This site posed a problem of mixed chemistry: its helices and an adjoining loop presented aromatic and aliphatic side chains among charges of both signs. A binder had to cover the nonpolar surface without leaving buried charges unpaired. The target was the putative catalytic core domain-containing protein of the NTP pyrophosphohydrolase MazG type from a SAR202 cluster bacterium, and the binder was an antibody Fv. All structures and binding effects described here were computed, not measured.

Target: MENLRRERYVGAVSKLAESVFDFHDKFQVPELDTIYDSDNKELVLETLRRRLSFLMEEVGEHSRALNRIELPNAVEEIVDVAYVALGTILVLGEEGDNACHDVSSKNNSKEAGDYVVNPISGKLVRRGKTQ

Starting design: VH: QVQLVQSGAEVKKPGASVKVSCKASGYTFLDTQIHWVRQAPGQRLEWMGWIQALDGKTKYSQKFQGRVTITRDTSASTAYMELSSLRSEDTAVYYCAGLNIYKKPSDYLEYWGQGTLVTVSS VL: DIQMTQSPSTLSASVGDRVTITCRASQSIKNYLAWYQQKPGKAPKLLIYDASNLYSGVPSRFSGSGSGTEFTLTISSLQPDDFATYYCQQLTNGVWTFGQGTKVEIK

Predicted structure:
């Protein structure tokens, strides 16, 4: 039962990721060679700012659908948000792939006792890292 | 409204070069991939290559590799196609097509210029 | 190199006829296929993308089907405005290849 639920969810998201890849591949959507290229820093920023603009447009459409109580549309719009976000991960090339692995590993290794709330910033910070 | 406007017709001699321009208006030029396609009289459409407006990367048809150069000027929202070492077989109408390709398939938009006749004769 | 072969090269039809044009790819192109309409002296107009998706503003009498290597454009009831040349086009790996075209003429 729980494996079936997991398989359905992972399968659906994987299908979305395949659709993103096929669209980018079909049109040869440009990918960044690296985010660390000092000679092309302005291109990296412009690329990511364009992707952010696309993402915020879909977030706005999701918000509009919720405000109008158009629930089937709101469901589609959150998937569109994910679509554009996955597209940005793809545009980041190998560094995007590595970020997916790194963020997943980091979050999978979290223990509740490893973090405390910083009383001044309100953010989660690692408990006594050096101690 | 979205438009692609191409430069006017040209008459060239064999061995010369031609540079055709394609000016975009009514959309964000940086979000486009611009293709060049030609059509000789009575012949099929023939793809020549594309340029990515954002980073200037290009891809060329194998047939035209070495003779075609596609460029862009982002400040002018204009793409250019230059074909060198012209022959009479290069007489054709040259089209540009702009693809808005950055978001998702349902937002796909494709616009064509009006075409530019290039005549190569001695 | 992917080759695209259309059939027939020329087709004579009357208003109201159902018209079918086929396009064959030399290797699988998934659904990376578009159909265009072109009239003399005009730029091509996109009709169908992704093999079966109707482009915005295109009449519903146009439909596309197929995947892999075999594709079909169908006009369910030919109208006077539909006498034109039709091209299929593949776009695998960012390379465009057009078929040779099918001229649809009045009978």
């Amino acid at each position: 039962m729980e494996n079936l639920r997991r398989e359905r969810y992972v399968g659906a998201v994987s299908k979305l990721a395949e659709s993103v890849f096929d669209f980018h591949d079909k049109f040869q959507v440009p990918e960044l060679d690296t985010i660390y290229d000092s000679d092309n820093k302005e291109l990296v920023l412009e690329t990511l700012r364009r992707r952010l603009s696309f993402l915020m447009e879909e977030v706005g459409e999701h918000s509009r659908a919720l405000n109008r109580i158009e629930l089937p549309n709101a469901v589609e719009e959150i998937v569109d948000v994910a679509y554009v976000a996955l597209g940005t991960i793809l545009v980041l090339g190998e560094e995007g792939d590595n970020a997916c692995h790194d963020v997943s590993s980091k979050n999978n290794s979290k223990e509740a006792g490893d973090y405390v709330v910083n009383p001044i910033s309100g953010k989660l910070v690692r408990r006594g890292k050096t101690q | 409204q979205v438009q692609l406007v191409q430069s006017g017709a040209e008459v060239k001699k064999p061995g010369a070069s031609v540079k055709v321009s394609c000016k975009a208006s009514g959309y964000t030029f940086l979000d486009t991939q611009i293709h060049w396609v030609r059509q000789a009289p009575g012949q099929r459409l023939e793809w020549m290559g594309w340029i990515q407006a954002l980073d200037g990367k290009t891809k060329y048809s194998q047939k035209f590799q070495g003779r075609v150069t596609i460029t862009r000027d982002t400040s002018a929202s204009t793409a250019y196609m230059e074909l060198s070492s012209l022959r009479s077989e290069d007489t054709a109408v040259y089209y540009c097509a702009g693809l808005n390709i950055y978001k998702k398939p349902s937002d796909y938009l494709e616009y064509w210029g009006q075409g530019t006749l290039v005549t190569v004769s001695s | 190199d992917i080759q695209m072969t259309q059939s027939p090269s020329t087709l004579s039809a009357s208003v109201g006829d159902r018209v079918t044009i086929t396009c064959r790819a030399s290797q699988s192109i998934k659904n990376y296929l578009a159909w265009y309409q072109q009239k003399p002296g005009k730029a091509p107009k996109l009709l169908i993308y992704d093999a079966s998706n109707l482009y915005s503003g295109v009449p519903s009498r146009f439909s596309g089907s197929g995947s892999g290597t075999e594709f079909t454009l169908t006009i369910s009831s030919l109208q006077p405005d539909d006498f034109a040349t039709y091209y299929c086009q593949q776009l695998t790996n960012g390379v465009w290849t057009f078929g040779q075209g099918t001229k649809v003429e009045i009978k």

Numbering is sequential along each chain. H: and L: mark the binder's heavy and light chains, and unprefixed residues belong to the target.

## Mutant 1

The first edits were H:D31F, H:P105N and H:Y108F. H:D31 had formed a salt bridge with R50 and lain against F54, H:P105 had touched F23 and Y83, and H:Y108 had met F27.

Incorporating these edits was predicted to reduce affinity sharply. No reliable binding geometry emerged, so the cause was unresolved.

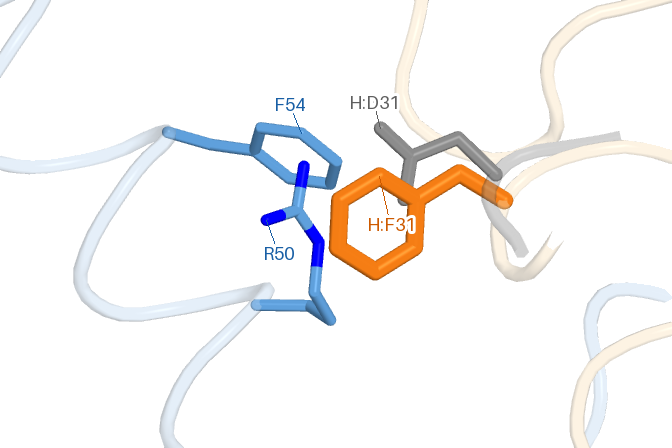
H:D31F beside R50 and F54, overlaid on the earlier pose, with the old side chain gray, the new one orange and target residues blue. The close-ups each come from a single predicted structure, whose polar contacts are dashed; the description keeps to bonds found in a majority of the models.

## Mutant 2

H:L30G, H:K59R and L:L91Y replaced a leucine resting on E46, a lysine grazing Q28 and a leucine covering K26 and F27.

When introduced, they impaired modelled binding. Glycine made no lasting contact, arginine still only grazed Q28, and tyrosine kept K26 but lost F27. Reduced packing was a plausible cause.

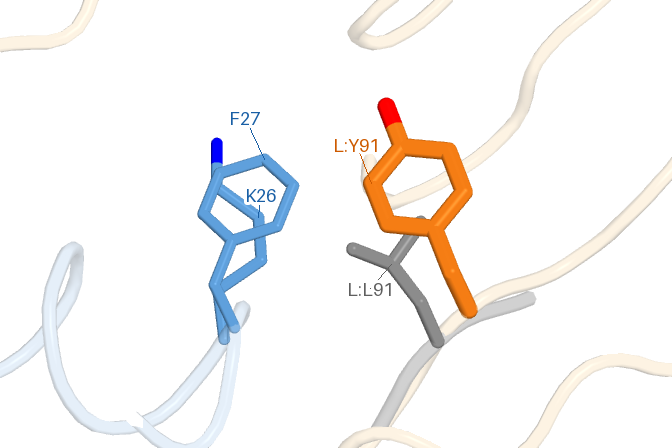
L:L91Y with K26 and F27.

## Mutant 3

H:L30P, L:K30F and L:N93T altered the E46 contact and residues that had brushed D22 and Q28, respectively.

These edits rendered the binder far less potent in the prediction. The complex could not be placed with confidence. Proline may have strained CDR-H1, but no contacts were available to support that idea.

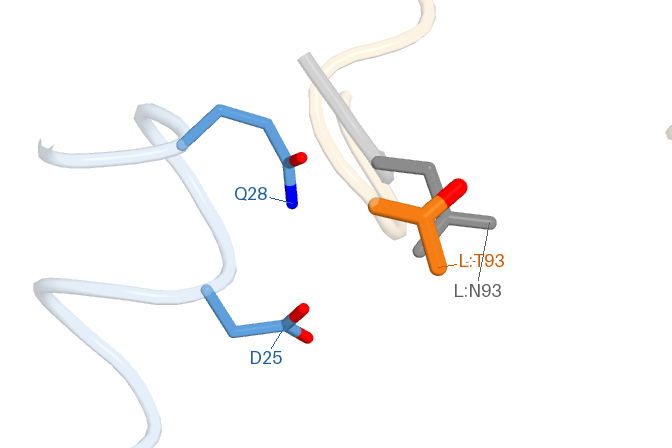
L:N93T near D25 and Q28.

## Mutant 4

Next came H:D55L, H:K104I and L:N93P. H:D55 had touched L43, and L:N93 had skimmed Q28. H:K104 had lain along E58, D80 and Y83, pairing its charge with E58.

The edits made computed binding much weaker, and no dependable pose was found. Isoleucine could not offset the acidic patch as lysine had, which possibly contributed.

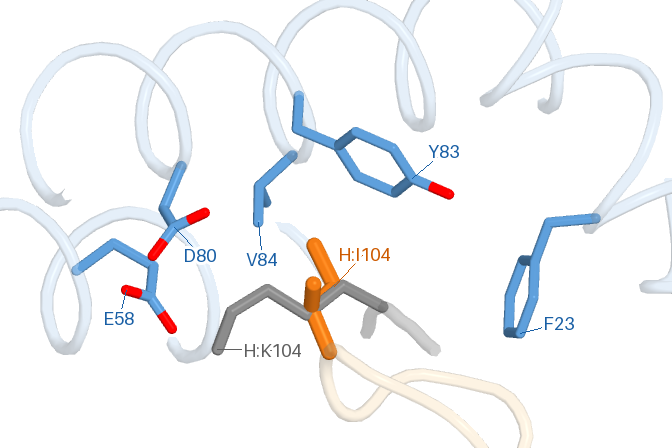
H:K104I among F23, E58, D80, Y83 and V84.

## Mutant 5

H:D31L and H:Y108F revisited the R50 salt bridge and an F27 contact. H:Y102W enlarged a CDR-H3 residue that had covered V29, P30 and F54 and made a backbone hydrogen bond to R51.

The expected effect on affinity was detrimental. Leucine lay against R50 and F54, and phenylalanine retained F27. Tryptophan kept the backbone bond and reached T47 and V91, but left F54. The added nonpolar contact apparently did not repay the lost charge pair.

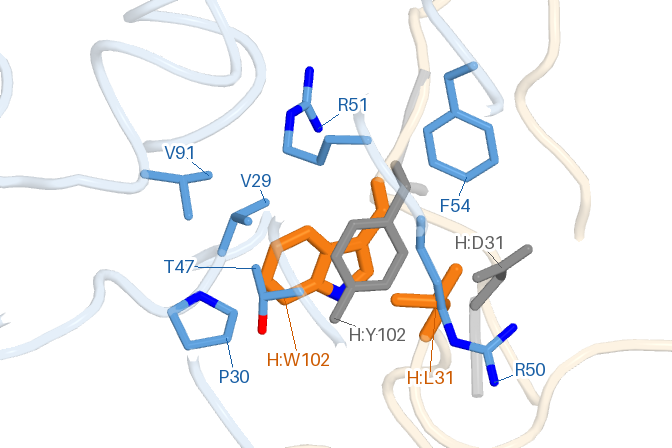
H:Y102W and H:D31L with V29, P30, R50, R51 and F54.

## Mutant 6

H:Q52H, H:Y108L and L:K30R changed residues that had rested on P30, lain against F27 and brushed D22, respectively.

Incorporating them was predicted to boost affinity, and this mutant became the working design. Histidine kept P30 and hydrogen-bonded to the Q28 backbone, while arginine formed a salt bridge with D22. Leucine made no persistent contact. The new polar pairings probably outweighed that loss, although their separate contributions were unknown.

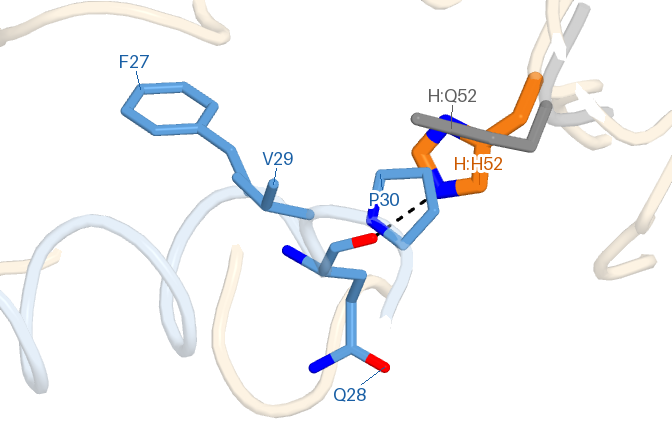
H:Q52H beside F27, Q28, V29 and P30.

## Mutant 7

The edits were H:T28I, H:Y102K and L:Y32L. H:T28 had grazed R50, and H:Y102 had touched P30 and F54 while bonding to R51. L:Y32 had lain on K26 and hydrogen-bonded to D25.

When introduced, they had little effect on modelled binding and were not carried forward. Isoleucine settled against R50, lysine only skimmed F23, F54 and E57, and leucine retained K26 alone. L:L91 also lost F27. The contacts did not readily explain why so many losses were tolerated.

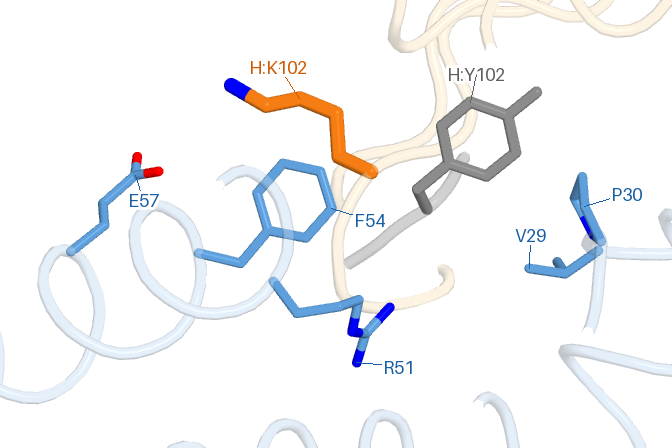
H:Y102K near P30, R51, F54 and E57.

## Mutant 8

H:D31F, H:D55A and L:L91Y replaced the partner of R50, an aspartate touching L43 and the leucine over K26 and F27.

They left the binder less potent than the working design in the prediction. Phenylalanine lay against R50 and F54, alanine touched P30, and tyrosine again missed F27. The bond from L:Y32 to D25 also disappeared. As in mutant 5, nonpolar contact seemed a poor substitute for pairing with R50.

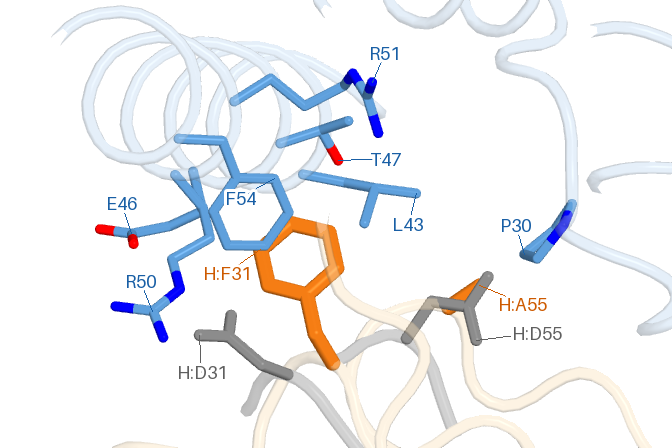
H:D31F and H:D55A with P30, L43, R50 and F54.

## Mutant 9

H:Q33L, H:I101V and L:Y32W were made together. H:Q33 had hydrogen-bonded to the F27 backbone, H:I101 had touched F27, and L:Y32 had bonded to D25 while resting on K26.

The edits made computed binding stronger, giving a new working design. Tryptophan spread across D22, D25 and K26, valine kept F27, and leucine only brushed it. H:H52 now bonded to the F27 backbone, L:N93 made a backbone hydrogen bond to Q28, and L:W96 met F27. Meanwhile H:L54 lost E46, H:L99 lost F27 and L:L91 lost K26. The broader indole and the rearranged loop contacts may both have helped.

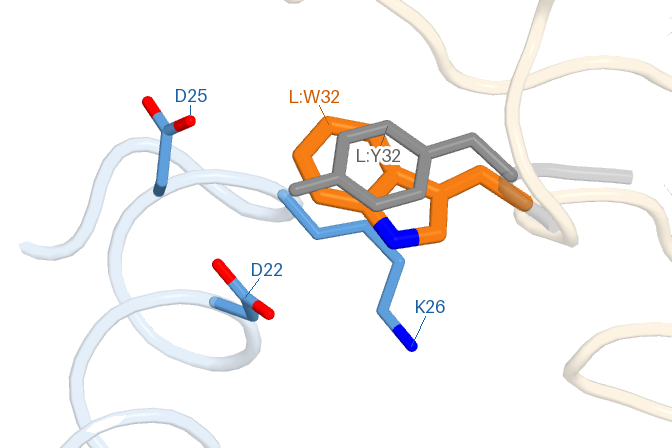
L:Y32W with D22, D25 and K26.

## Mutant 10

The edits were H:K57N, H:K103V and L:W32D. H:K57 had lacked a stable contact, whereas H:K103 had touched F54 and formed salt bridges with E57 and E58. L:W32 had covered D22, D25 and K26.

The expected effect on affinity was strongly detrimental. Asparagine grazed P30, valine only skimmed F23 and F54, and aspartate paired with K26. H:Y102 lost P30 and its bond to R51, and L:N93 lost its bond to Q28. The new salt bridge probably could not compensate for unpaired glutamates and the missing ring.

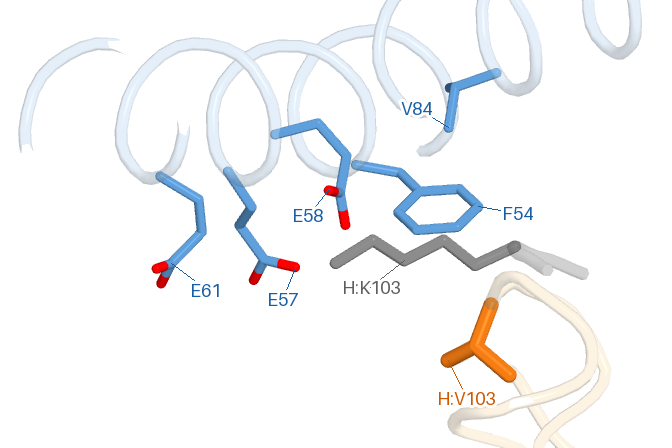
H:K103V near F54, E57 and E58.

## Mutant 11

H:D31S, H:L33R and H:P105L replaced the aspartate paired with R50, the leucine brushing F27 and the proline against F23 and Y83.

Incorporating them was predicted to reduce affinity greatly, and no credible pose resulted. As in mutant 1, both H:D31 and H:P105 had changed, so their roles could not be separated.

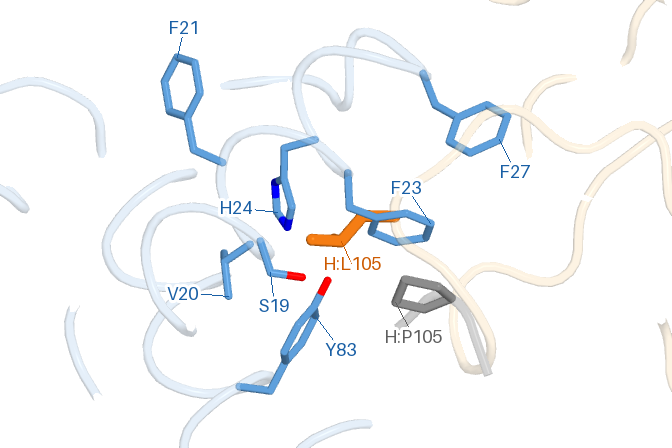
H:P105L overlaid on the earlier pose, near F23, F27 and Y83.

## Mutant 12

L:D50G, L:L91I and L:G94A altered a salt bridge with K26, a contact with F27 and a glancing approach to Q28, respectively.

When introduced, they severely impaired modelled binding. Isoleucine touched K26 and F27, and alanine met Q28, but glycine had no steady partner. L:N93 lost its bond to Q28, and H:L54 left T47. Removing the countercharge to K26 was a likely contributor.

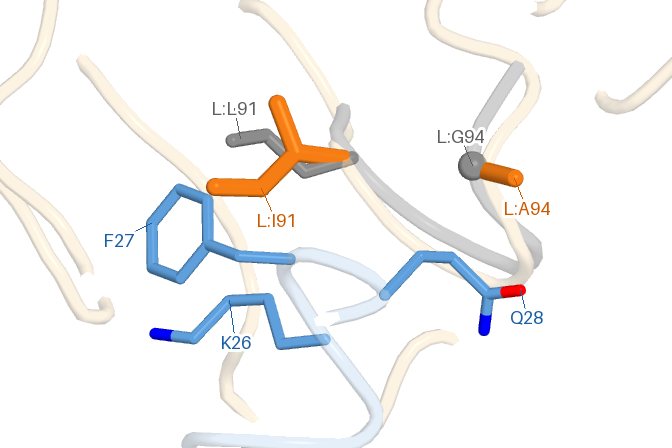
L:L91I and L:G94A with K26, F27 and Q28.

## Mutant 13

H:D31I and L:D50N replaced the acidic partners of R50 and K26. H:Y102H changed the residue that had spanned V29, P30 and F54 and bonded to R51.

The prediction showed a far less potent binder. Isoleucine made no lasting contact, histidine kept only F54, and asparagine hydrogen-bonded to K26. H:H52 also lost its bond to F27. Because mutant 7 had tolerated losing the H:Y102 contacts, the missing charge pairs seemed the likelier cause.

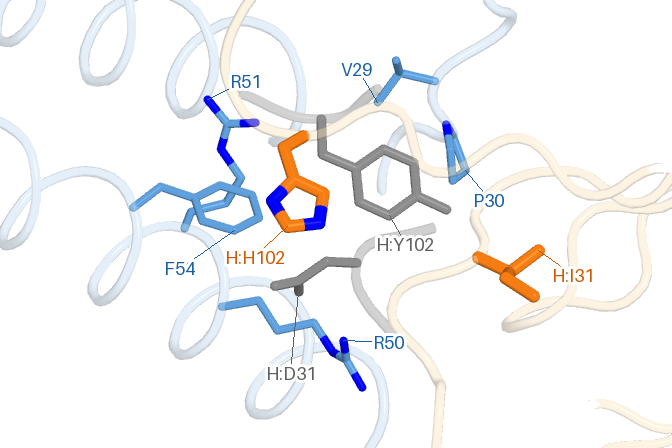
H:Y102H and H:D31I with V29, P30, R50, R51 and F54.

## Mutant 14

H:D31G, H:L54H and L:R30Y replaced the partner of R50, a leucine against L43 and T47, and the partner of D22.

The edits made computed binding much weaker. Histidine touched P30 and L43 and hydrogen-bonded to T47, but glycine only grazed R50 and tyrosine found no stable contact. The lost salt bridges probably dominated.

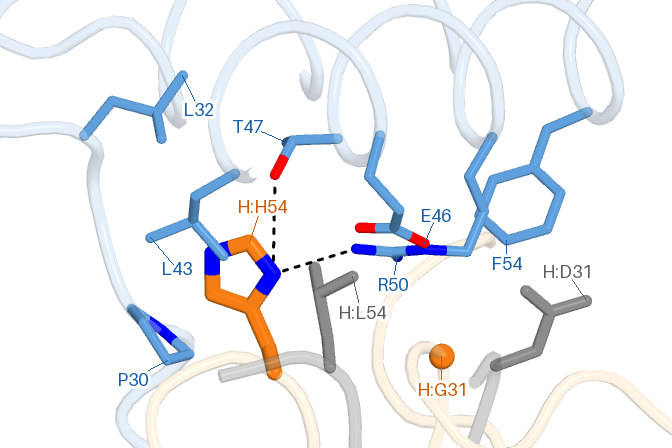
H:L54H and H:D31G with P30, L43, T47, R50 and F54.

## What the predictions favored

The best design was mutant 9, carrying H:Q33L, H:Q52H, H:I101V, H:Y108L, L:K30R and L:Y32W. It was predicted to bind far better than the starting design, with moderate confidence in its interface.

Final design: VH: QVQLVQSGAEVKKPGASVKVSCKASGYTFLDTLIHWVRQAPGQRLEWMGWIHALDGKTKYSQKFQGRVTITRDTSASTAYMELSSLRSEDTAVYYCAGLNVYKKPSDLLEYWGQGTLVTVSS VL: DIQMTQSPSTLSASVGDRVTITCRASQSIRNWLAWYQQKPGKAPKLLIYDASNLYSGVPSRFSGSGSGTEFTLTISSLQPDDFATYYCQQLTNGVWTFGQGTKVEIK

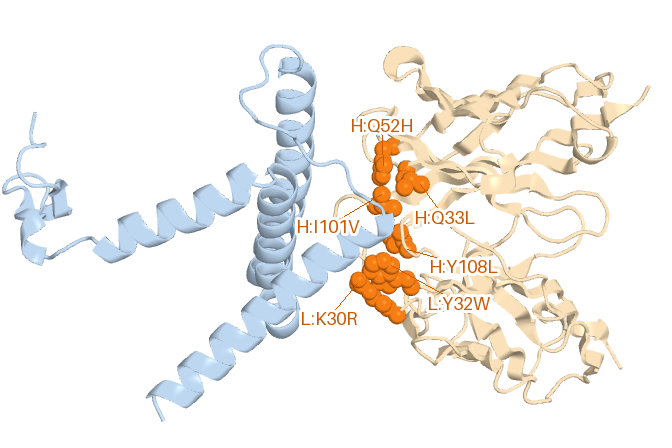
The final complex, with the target pale blue, the binder pale orange and side chains differing from the start as orange spheres.

Because edits always came in groups, preferences at single positions remained inferences. The predictions favored matched charges: aspartate at H:31 for R50 and at L:50 for K26, arginine at L:30 for D22, and lysines at H:103 and H:104 for E57, E58 and D80.

Between these pairs, they favored histidine at H:52 to bond with the F27 and Q28 backbone, and tryptophan at L:32 to cover D22, D25 and K26. Nonpolar side chains at H:101, L:91 and L:96 surrounded F27, leucine at H:54 met L43 and T47, and proline at H:105 lay against F23 and Y83. H:Y102 made broad contact but appeared replaceable in one combination, and H:108 did not need an aromatic ring.

The main thing to avoid was trading a salt bridge for nonpolar or neutral contact, since every mutant that did so had weaker predicted binding. Tyrosine at L:91 and replacements of H:L30 or H:P105 likewise appeared only in mutants predicted to bind less well.